How do you hold on to a surface where greasy side chains sit among charged ones? A binder has to cover the hydrocarbon while leaving the polar groups with partners. That is the problem posed by a mostly helical site on a DUF1040 family protein from Herbaspirillum sp. SJZ107.

Here is the target: MPTMRDPARIDEVLKLLREVWTLEPDLRLGQLIYNAARISEPGLSDVFSIEDSSLYKGLARYLEQIQVDRSLKPTNE

And here is our starting nanobody: EVQLVESGGGLVQAGGSLRLSCAASGFTIVRQPFYWYRQAPGKEREWVAAIGVVGHADYADSVKGRFTISRDNSKNTVYLQMNSLKPEDTAVYYCNVLDLPPGGLAKEYWGQGTQVTVSS

Predicted complex (target, then binder):
């Protein structure tokens, strides 16, 4: 039997998605999701098929990349 | 011009080790995740390992504990250390980088591949 998906993952994914998107506000949501999916599954031809756990990993890697980029070019003021 | 060049493949006995290298030119690797894939004859290309910009590594279940991905940003190079090799590891190994421009879509680049053959 297939394993039921845990509804608690929804809030975790949405919190991370919001965090990444807030740092890349010029992307449309679909572009952000596409980029995250490509990070975890490069060569991906079909975003429809990505599992939520893979997309979450992609979002986490995306956040890391943005944070590294910003620490190498500190802004600010 | 962006190029990825794999090297370090060859023929090795089962139980042996190889270290693959992926040398990047035409851009600096410090800000991009890198990946290794492999493709055996008659099979689809499969993901093997990934390394993120802060050095977090992930592996396919079939290679966990045997393979180690690493990066040396000063040499603009990514490595795959392959230990305890098995005949089923025989494949062409490809490195792949994902470029994520600010405000833009991801773009990927592939190397030409290096052959790894593991004899029994």
């Amino acid at each position: 039997m297939p394993t039921m998906r845990d509804p608690a993952r929804i809030d975790e994914v949405l919190k991370l998605l919001r965090e990444v998107w807030t740092l890349e506000p010029d992307l449309r949501l679909g572009q952000l999701i596409y980029n995250a999916a490509r990070i975890s599954e490069p060569g991906l031809s079909d975003v429809f098929s990505i599992e939520d756990s893979s997309l979450y990993k992609g979002l986490a890697r995306y956040l890391e990349q943005i944070q590294v980029d910003r620490s190498l070019k500190p802004t600010n003021e | 011009e962006v190029q990825l060049v794999e090297s370090g493949g060859g023929l090795v006995q089962a139980g042996g080790s190889l270290r693959l290298s992926c040398a990047a030119s035409g851009f600096t690797i410090v800000r991009q995740p890198f990946y290794w894939y492999r493709q055996a004859p008659g099979k689809e290309r499969e993901w093997v390992a990934a390394i993120g910009v802060v050095g977090h590594a992930d592996y396919a279940d079939s290679v966990k504990g045997r393979f180690t991905i690493s990066r040396d940003n000063s040499k603009n190079t990514v490595y795959l250390q392959m230990n305890s090799l098995k005949p089923e590891d025989t494949a062409v190994y490809y490195c792949n980088v994902l470029d994520l421009p600010p405000g833009g879509l991801a773009k990927e680049y592939w190397g030409q591949g290096t052959q790894v053959t593991v004899s029994s």

We number residues sequentially along each chain, without an antibody numbering scheme. All the structures are computed, and the outcomes come from assessing their interfaces, so nothing here is measured.

At the outset, the binder's CDR1 loop reaches the target's Ile39, Gln65 and Asp69, CDR2 lies along the helix bearing Arg61 and Glu64, and CDR3 meets Asn35 and Arg38. Each candidate edits the working design, meaning the best one so far.

## Candidate 1: a glycine in CDR3

Put Gly103→Ile against the starting design, and the predicted advantage goes to the start. The glycine's backbone hydrogen-bonds to the target's Glu24, whereas the variant cannot be placed on the target with confidence. Perhaps the loop needs a bend that glycine allows and a branched side chain resists.

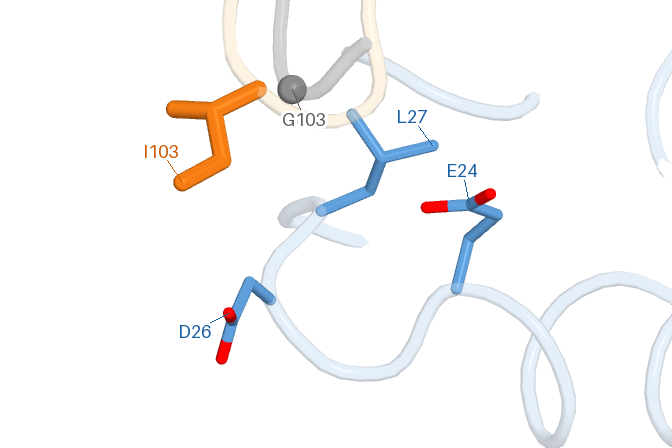
Gly103→Ile near the target's Glu24, Asp26 and Leu27, with the old residue in gray, the new in orange and the target's in blue. These views use one predicted model apiece and draw its polar contacts as dashes; only those that persist from model to model count as bonds in the text.

## Candidate 2: CDR1 and CDR2 together

Once Pro33→Gly/Val54→Ile is made, the binder is expected to grip more loosely. Originally Pro33 only grazes the target's Gln65, and Val54 rests against its Glu64. Again no reliable pose emerges, so we have no new contacts to inspect and cannot divide the blame.

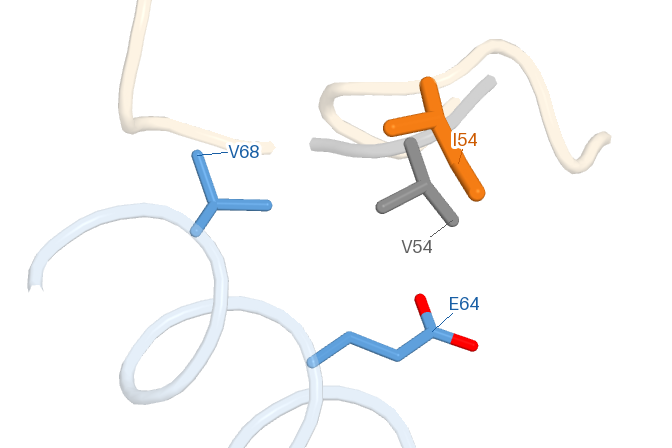
Val54→Ile, with the variant laid onto the earlier design's pose, beside the target's Glu64 and Val68.

## Candidate 3: positions 33 and 105

Relative to the working design, Pro33→Phe/Leu105→Ile makes the predicted interaction stronger, and we carry both edits forward. In CDR1, Phe33 packs against the target's Ile39, Arg61 and Gln65, which proline hardly reaches. In CDR3, Ile105 gives up leucine's contacts with the target's Gln31 and Tyr34. The framework's Trp47 also meets the target's Pro42. The ring is a tempting explanation, but this pair alone cannot establish it.

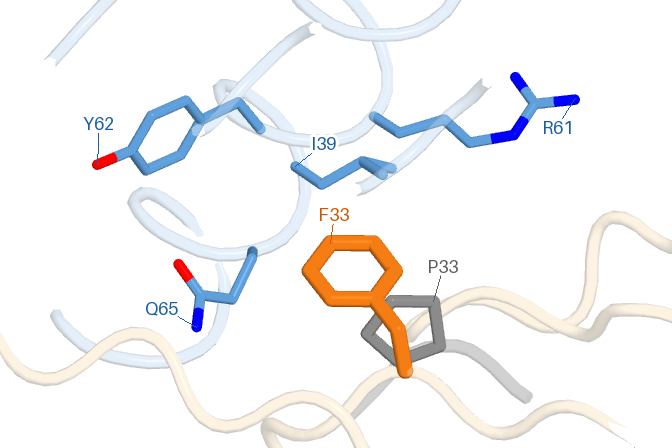
Pro33→Phe among the target's Ile39, Arg61, Tyr62 and Gln65.

## Candidate 4: an amide at 33

After Phe33→Asn, predicted affinity drops. Asparagine loses the target's Arg61 and only brushes Ile39 and Gln65. Arginine and glutamine have polar tips but hydrocarbon stems, and a short amide probably covers those stems poorly.

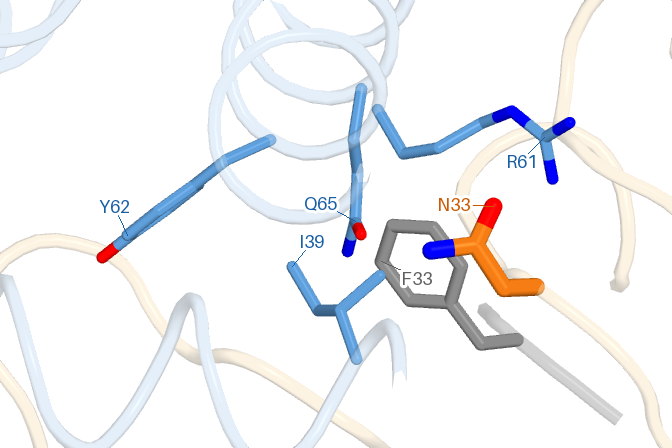
Phe33→Asn with the target's Ile39, Arg61, Tyr62 and Gln65.

## Candidate 5: a hydroxyl group

With Tyr35→Phe in place, the model suggests poorer binding. Either ring sits against the target's Pro42, but only tyrosine can hydrogen-bond to the backbone of its Ile39. Since the edit removes just the hydroxyl, that bond is the likely difference.

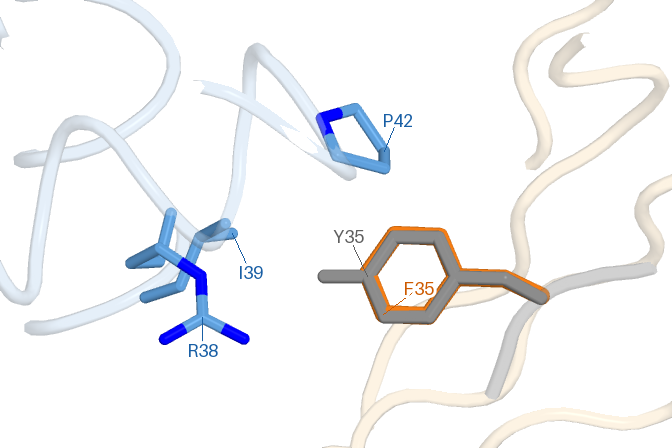
Tyr35→Phe beside the target's Arg38, Ile39 and Pro42.

## Candidate 6: position 106

Ala106→Val versus the working design: the variant has the predicted advantage, and we keep it. This CDR3 alanine scarcely reaches the target's Asn35. Valine packs against Tyr34 and Arg38 and makes a backbone hydrogen bond to Asn35, while the binder's Ile105 now meets Tyr34 too. The added bulk seems to seat the loop, outweighing contacts lost at the binder's Arg31 and Leu98.

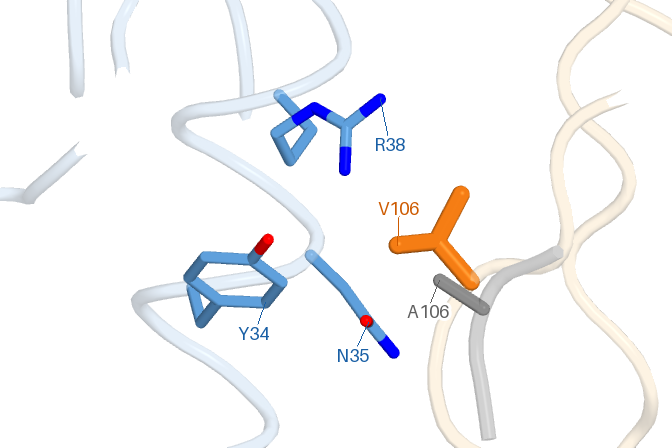
Ala106→Val against the target's Tyr34, Asn35 and Arg38.

## Candidate 7: isomers at 105

Make Ile105→Leu, and the expected grip is about the same, so isoleucine stays. The side chain trades the target's Tyr34 for its Gln31. Because this reverses half of our earlier pair with little effect, Phe33 looks like the source of that gain.

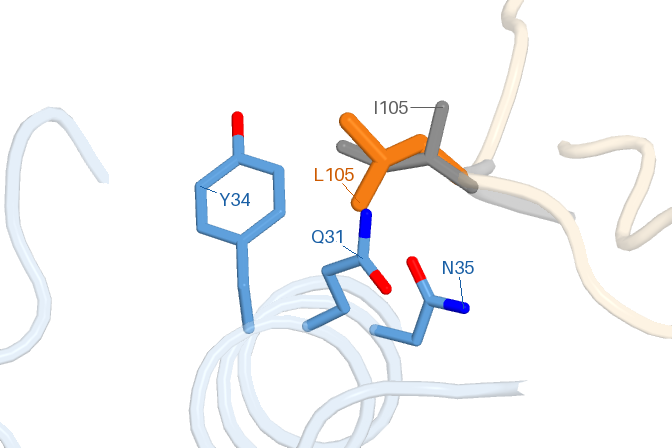
Ile105→Leu near the target's Gln31, Tyr34 and Asn35.

## Candidate 8: an aliphatic residue at 33

Phe33→Leu makes the modelled interaction far weaker. Leucine still touches the target's Ile39 and Gln65 but misses Arg61. Despite some new contacts elsewhere, the binder's His56 loses its hydrogen bond to that arginine, and Trp47 leaves the target's Pro42. Being hydrophobic is apparently not enough, and the ring's reach and flat face may support its neighbours as well.

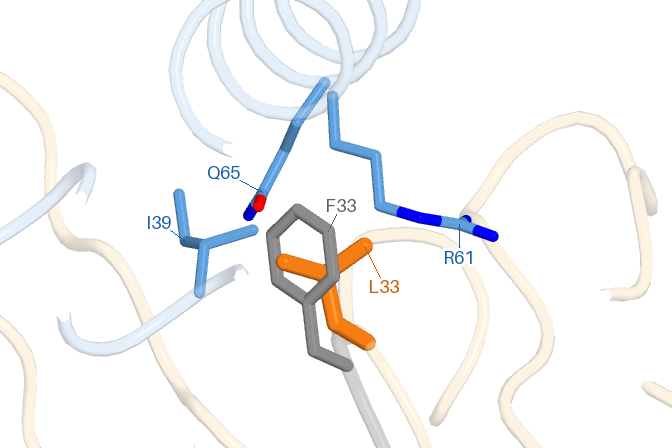
Phe33→Leu with the target's Ile39, Arg61 and Gln65.

## Candidate 9: a charge in CDR1

Predicted affinity after Arg31→Gly is essentially unchanged, and we retain arginine. Its salt bridge to the target's Asp69 disappears, and glycine merely skims Gln65 and Val68. The binder's Leu100 picks up packing on Gln65, which may compensate, or the bridge may simply be worth little in competition with water.

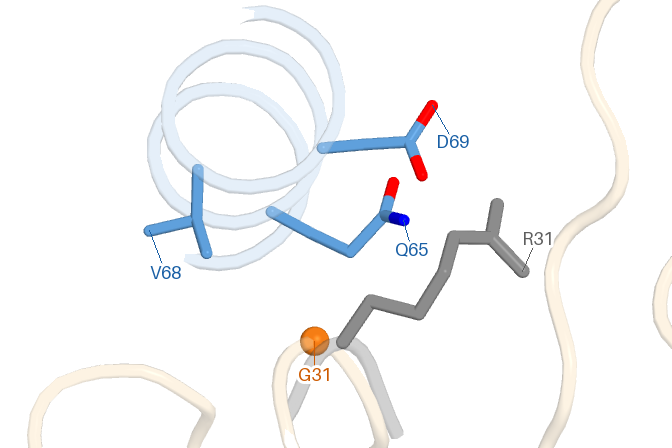
Arg31→Gly beside the target's Gln65, Val68 and Asp69.

## Candidate 10: a charge in CDR3

With Pro102→Arg, the prediction is better binding, and this becomes the working design. Proline makes only glancing contact with the target's Glu24 and Asp69. Arginine forms a salt bridge with Asp69, lies against it and hydrogen-bonds to its backbone. The binder's Leu100 also gains a backbone hydrogen bond to the target's Gln65. Compare Arg31: the same ion pair may count for more when hydrogen bonds help fix the loop.

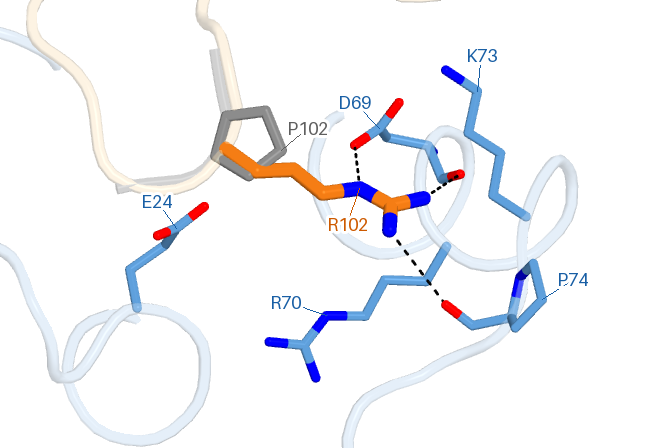
Pro102→Arg near the target's Glu24, Asp69, Arg70 and Lys73.

## Candidate 11: both ends of CDR3

Set Leu98→Phe/Glu108→Thr against the working design, and the prediction favors the working design. Phe98 extends leucine's contact with the target's Arg38 to Asn35 and Ile39, but threonine cannot replace glutamate's salt bridge to Arg38. The binder's Gly104 and Val106 also lose their backbone hydrogen bonds to Asn35. The ring may displace the loop, or the missing charge may release it; we cannot separate the two.

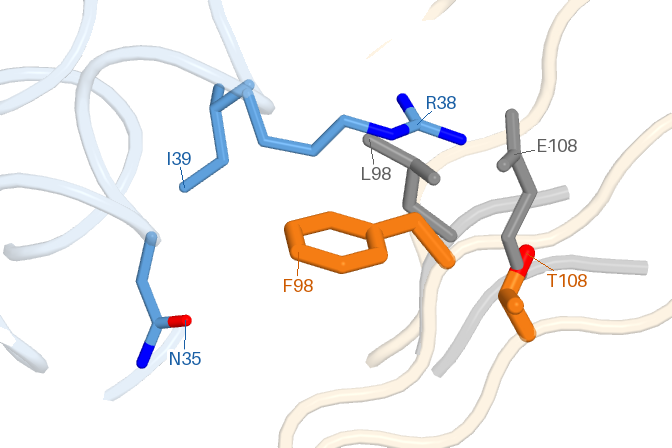
Leu98→Phe/Glu108→Thr around the target's Asn35, Arg38 and Ile39.

## Candidate 12: a polar residue at 53

Once we make Val53→Ser in CDR2, the computed grip loosens. Valine lies against the target's Gln65 and Val68, and serine keeps only Gln65, plausibly a poor match for the greasy Val68. The effect also reaches CDR3, where Leu100 loses its hydrogen bond to Gln65 and Arg102 its bond to the backbone of the target's Asp69.

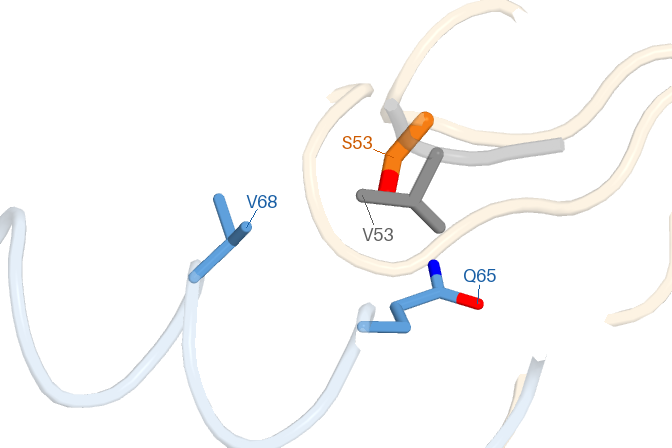
Val53→Ser beside the target's Gln65 and Val68.

## Candidate 13: positions 53 and 105

Relative to the working design, Val53→Ile/Ile105→Leu gives a much weaker predicted interaction. Although larger, Ile53 also loses the target's Val68, and the same CDR3 hydrogen bonds go. At 105, a faint touch on the target's Asn35 becomes packing on Gln31. That swap was neutral in an earlier design, so suspicion falls on Ile53, though it is not tested alone.

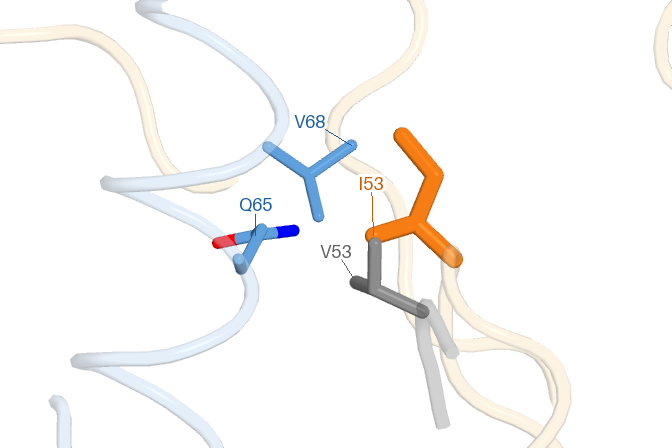
Val53→Ile with the target's Gln65 and Val68.

## Candidate 14: a methyl at 53

Predicted affinity falls after Val53→Ala. Alanine still touches the target's Gln65 and Val68, so its own contacts do not explain the result. However, the binder's Leu100 again loses its hydrogen bond, and Arg102 stops packing on the target's Asp69. Valine's particular shape may set the spacing that lets CDR3 engage this helix.

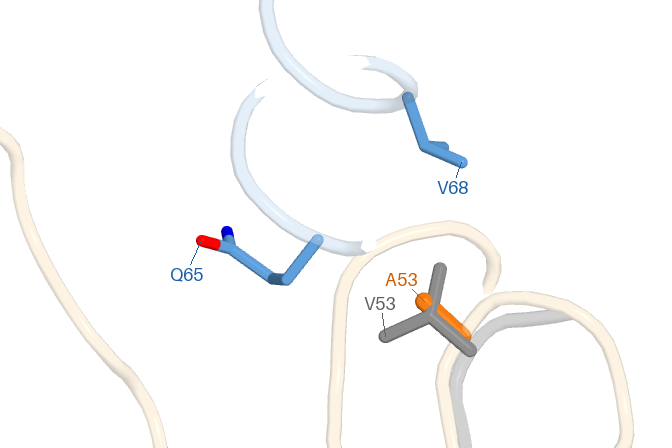
Val53→Ala facing the target's Gln65 and Val68.

## Candidate 15: positions 33 and 56

With Phe33→Leu/His56→Ile, the model points to far poorer binding. Leucine again misses the target's Arg61. In CDR2, histidine's hydrogen bonds to the target's Arg61 and Glu64 vanish, and isoleucine finds no lasting contact. Since Leu33 alone already brings a large predicted loss, we cannot tell what the histidine contributes.

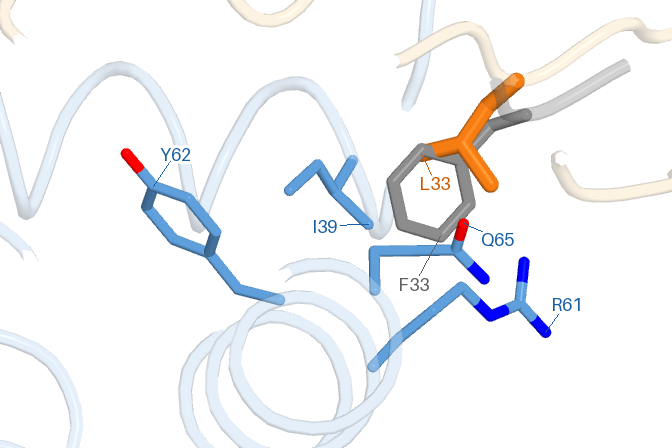
Phe33→Leu among the target's Ile39, Arg61, Tyr62 and Gln65.

## Candidate 16: proline at 105

Between Ile105→Pro and the working design, the predicted advantage lies with the working design. Isoleucine hardly touches the target's Asn35, and proline makes no steady contact. Look instead at the neighbours: the binder's Gly104 and Val106 lose their backbone hydrogen bonds to Asn35, and Val106 leaves the target's Tyr34. Proline's constrained backbone probably reshapes this stretch.

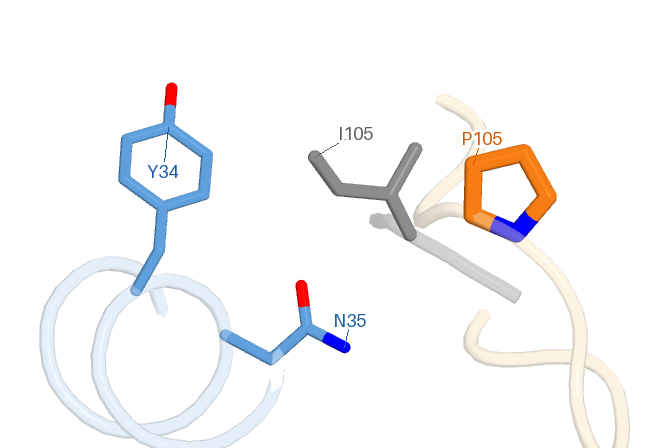
Ile105→Pro near the target's Tyr34 and Asn35.

## Candidate 17: a ring at 102

Once Arg102→Phe is made, the binder is expected to hold far more loosely. Phenylalanine settles against the target's Glu24, abandoning all of arginine's contacts with Asp69, and the binder's Leu100 loses its hydrogen bond to the target's Gln65. An uncharged ring seems a poor substitute between these acidic residues.

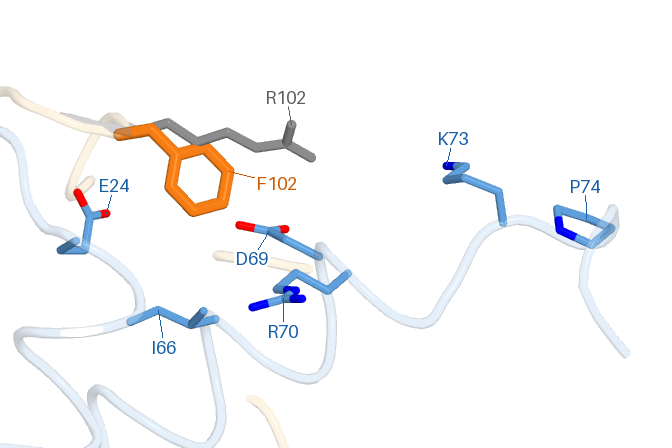
Arg102→Phe near the target's Glu24, Asp69, Arg70 and Lys73.

## What this target wants

The best design overall is candidate 10, carrying Pro33→Phe/Pro102→Arg/Leu105→Ile/Ala106→Val. It is predicted to bind far better than the start, although confidence in its modelled interface is only moderate.

Here is its sequence: EVQLVESGGGLVQAGGSLRLSCAASGFTIVRQFFYWYRQAPGKEREWVAAIGVVGHADYADSVKGRFTISRDNSKNTVYLQMNSLKPEDTAVYYCNVLDLPRGGIVKEYWGQGTQVTVSS

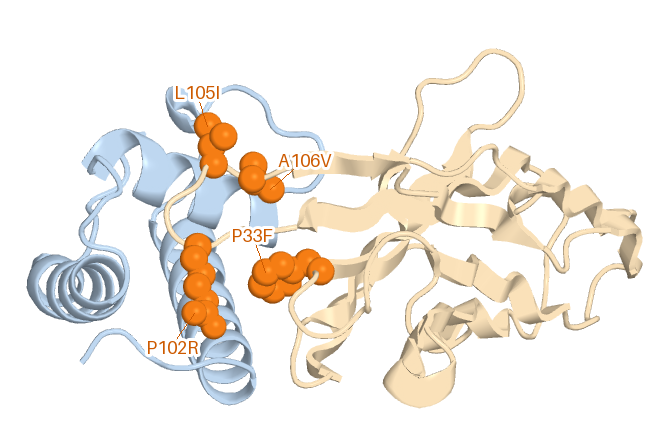
The whole final complex, with the target pale blue, the binder pale orange and the side chains that differ from the start as orange spheres.

The predictions favor an aromatic ring at binder position 33, spanning the target's Ile39, Arg61 and Gln65, and a tyrosine at 35 whose hydroxyl reaches the backbone of Ile39. They favor small branched hydrophobes, specifically valine, at binder positions 53 and 106, facing the target's Val68 and Tyr34 respectively. At 102 they favor arginine, offering charge and hydrogen bonding to the target's Asp69.

The binder's His56, Asp58 and Glu108 supply polar partners for the target's Arg61, Glu64, Lys57 and Arg38, though none is tested alone. There is some latitude at binder position 31, and between leucine and isoleucine at 105.

The predictions argue against shrinking the ring at 33, changing the size of Val53, or trading the charge at 102 for a ring. They also discourage a bulky branch at 103 or proline at 105, where the binder's CDR3 appears to depend on its backbone shape to reach the target's Glu24 and Asn35.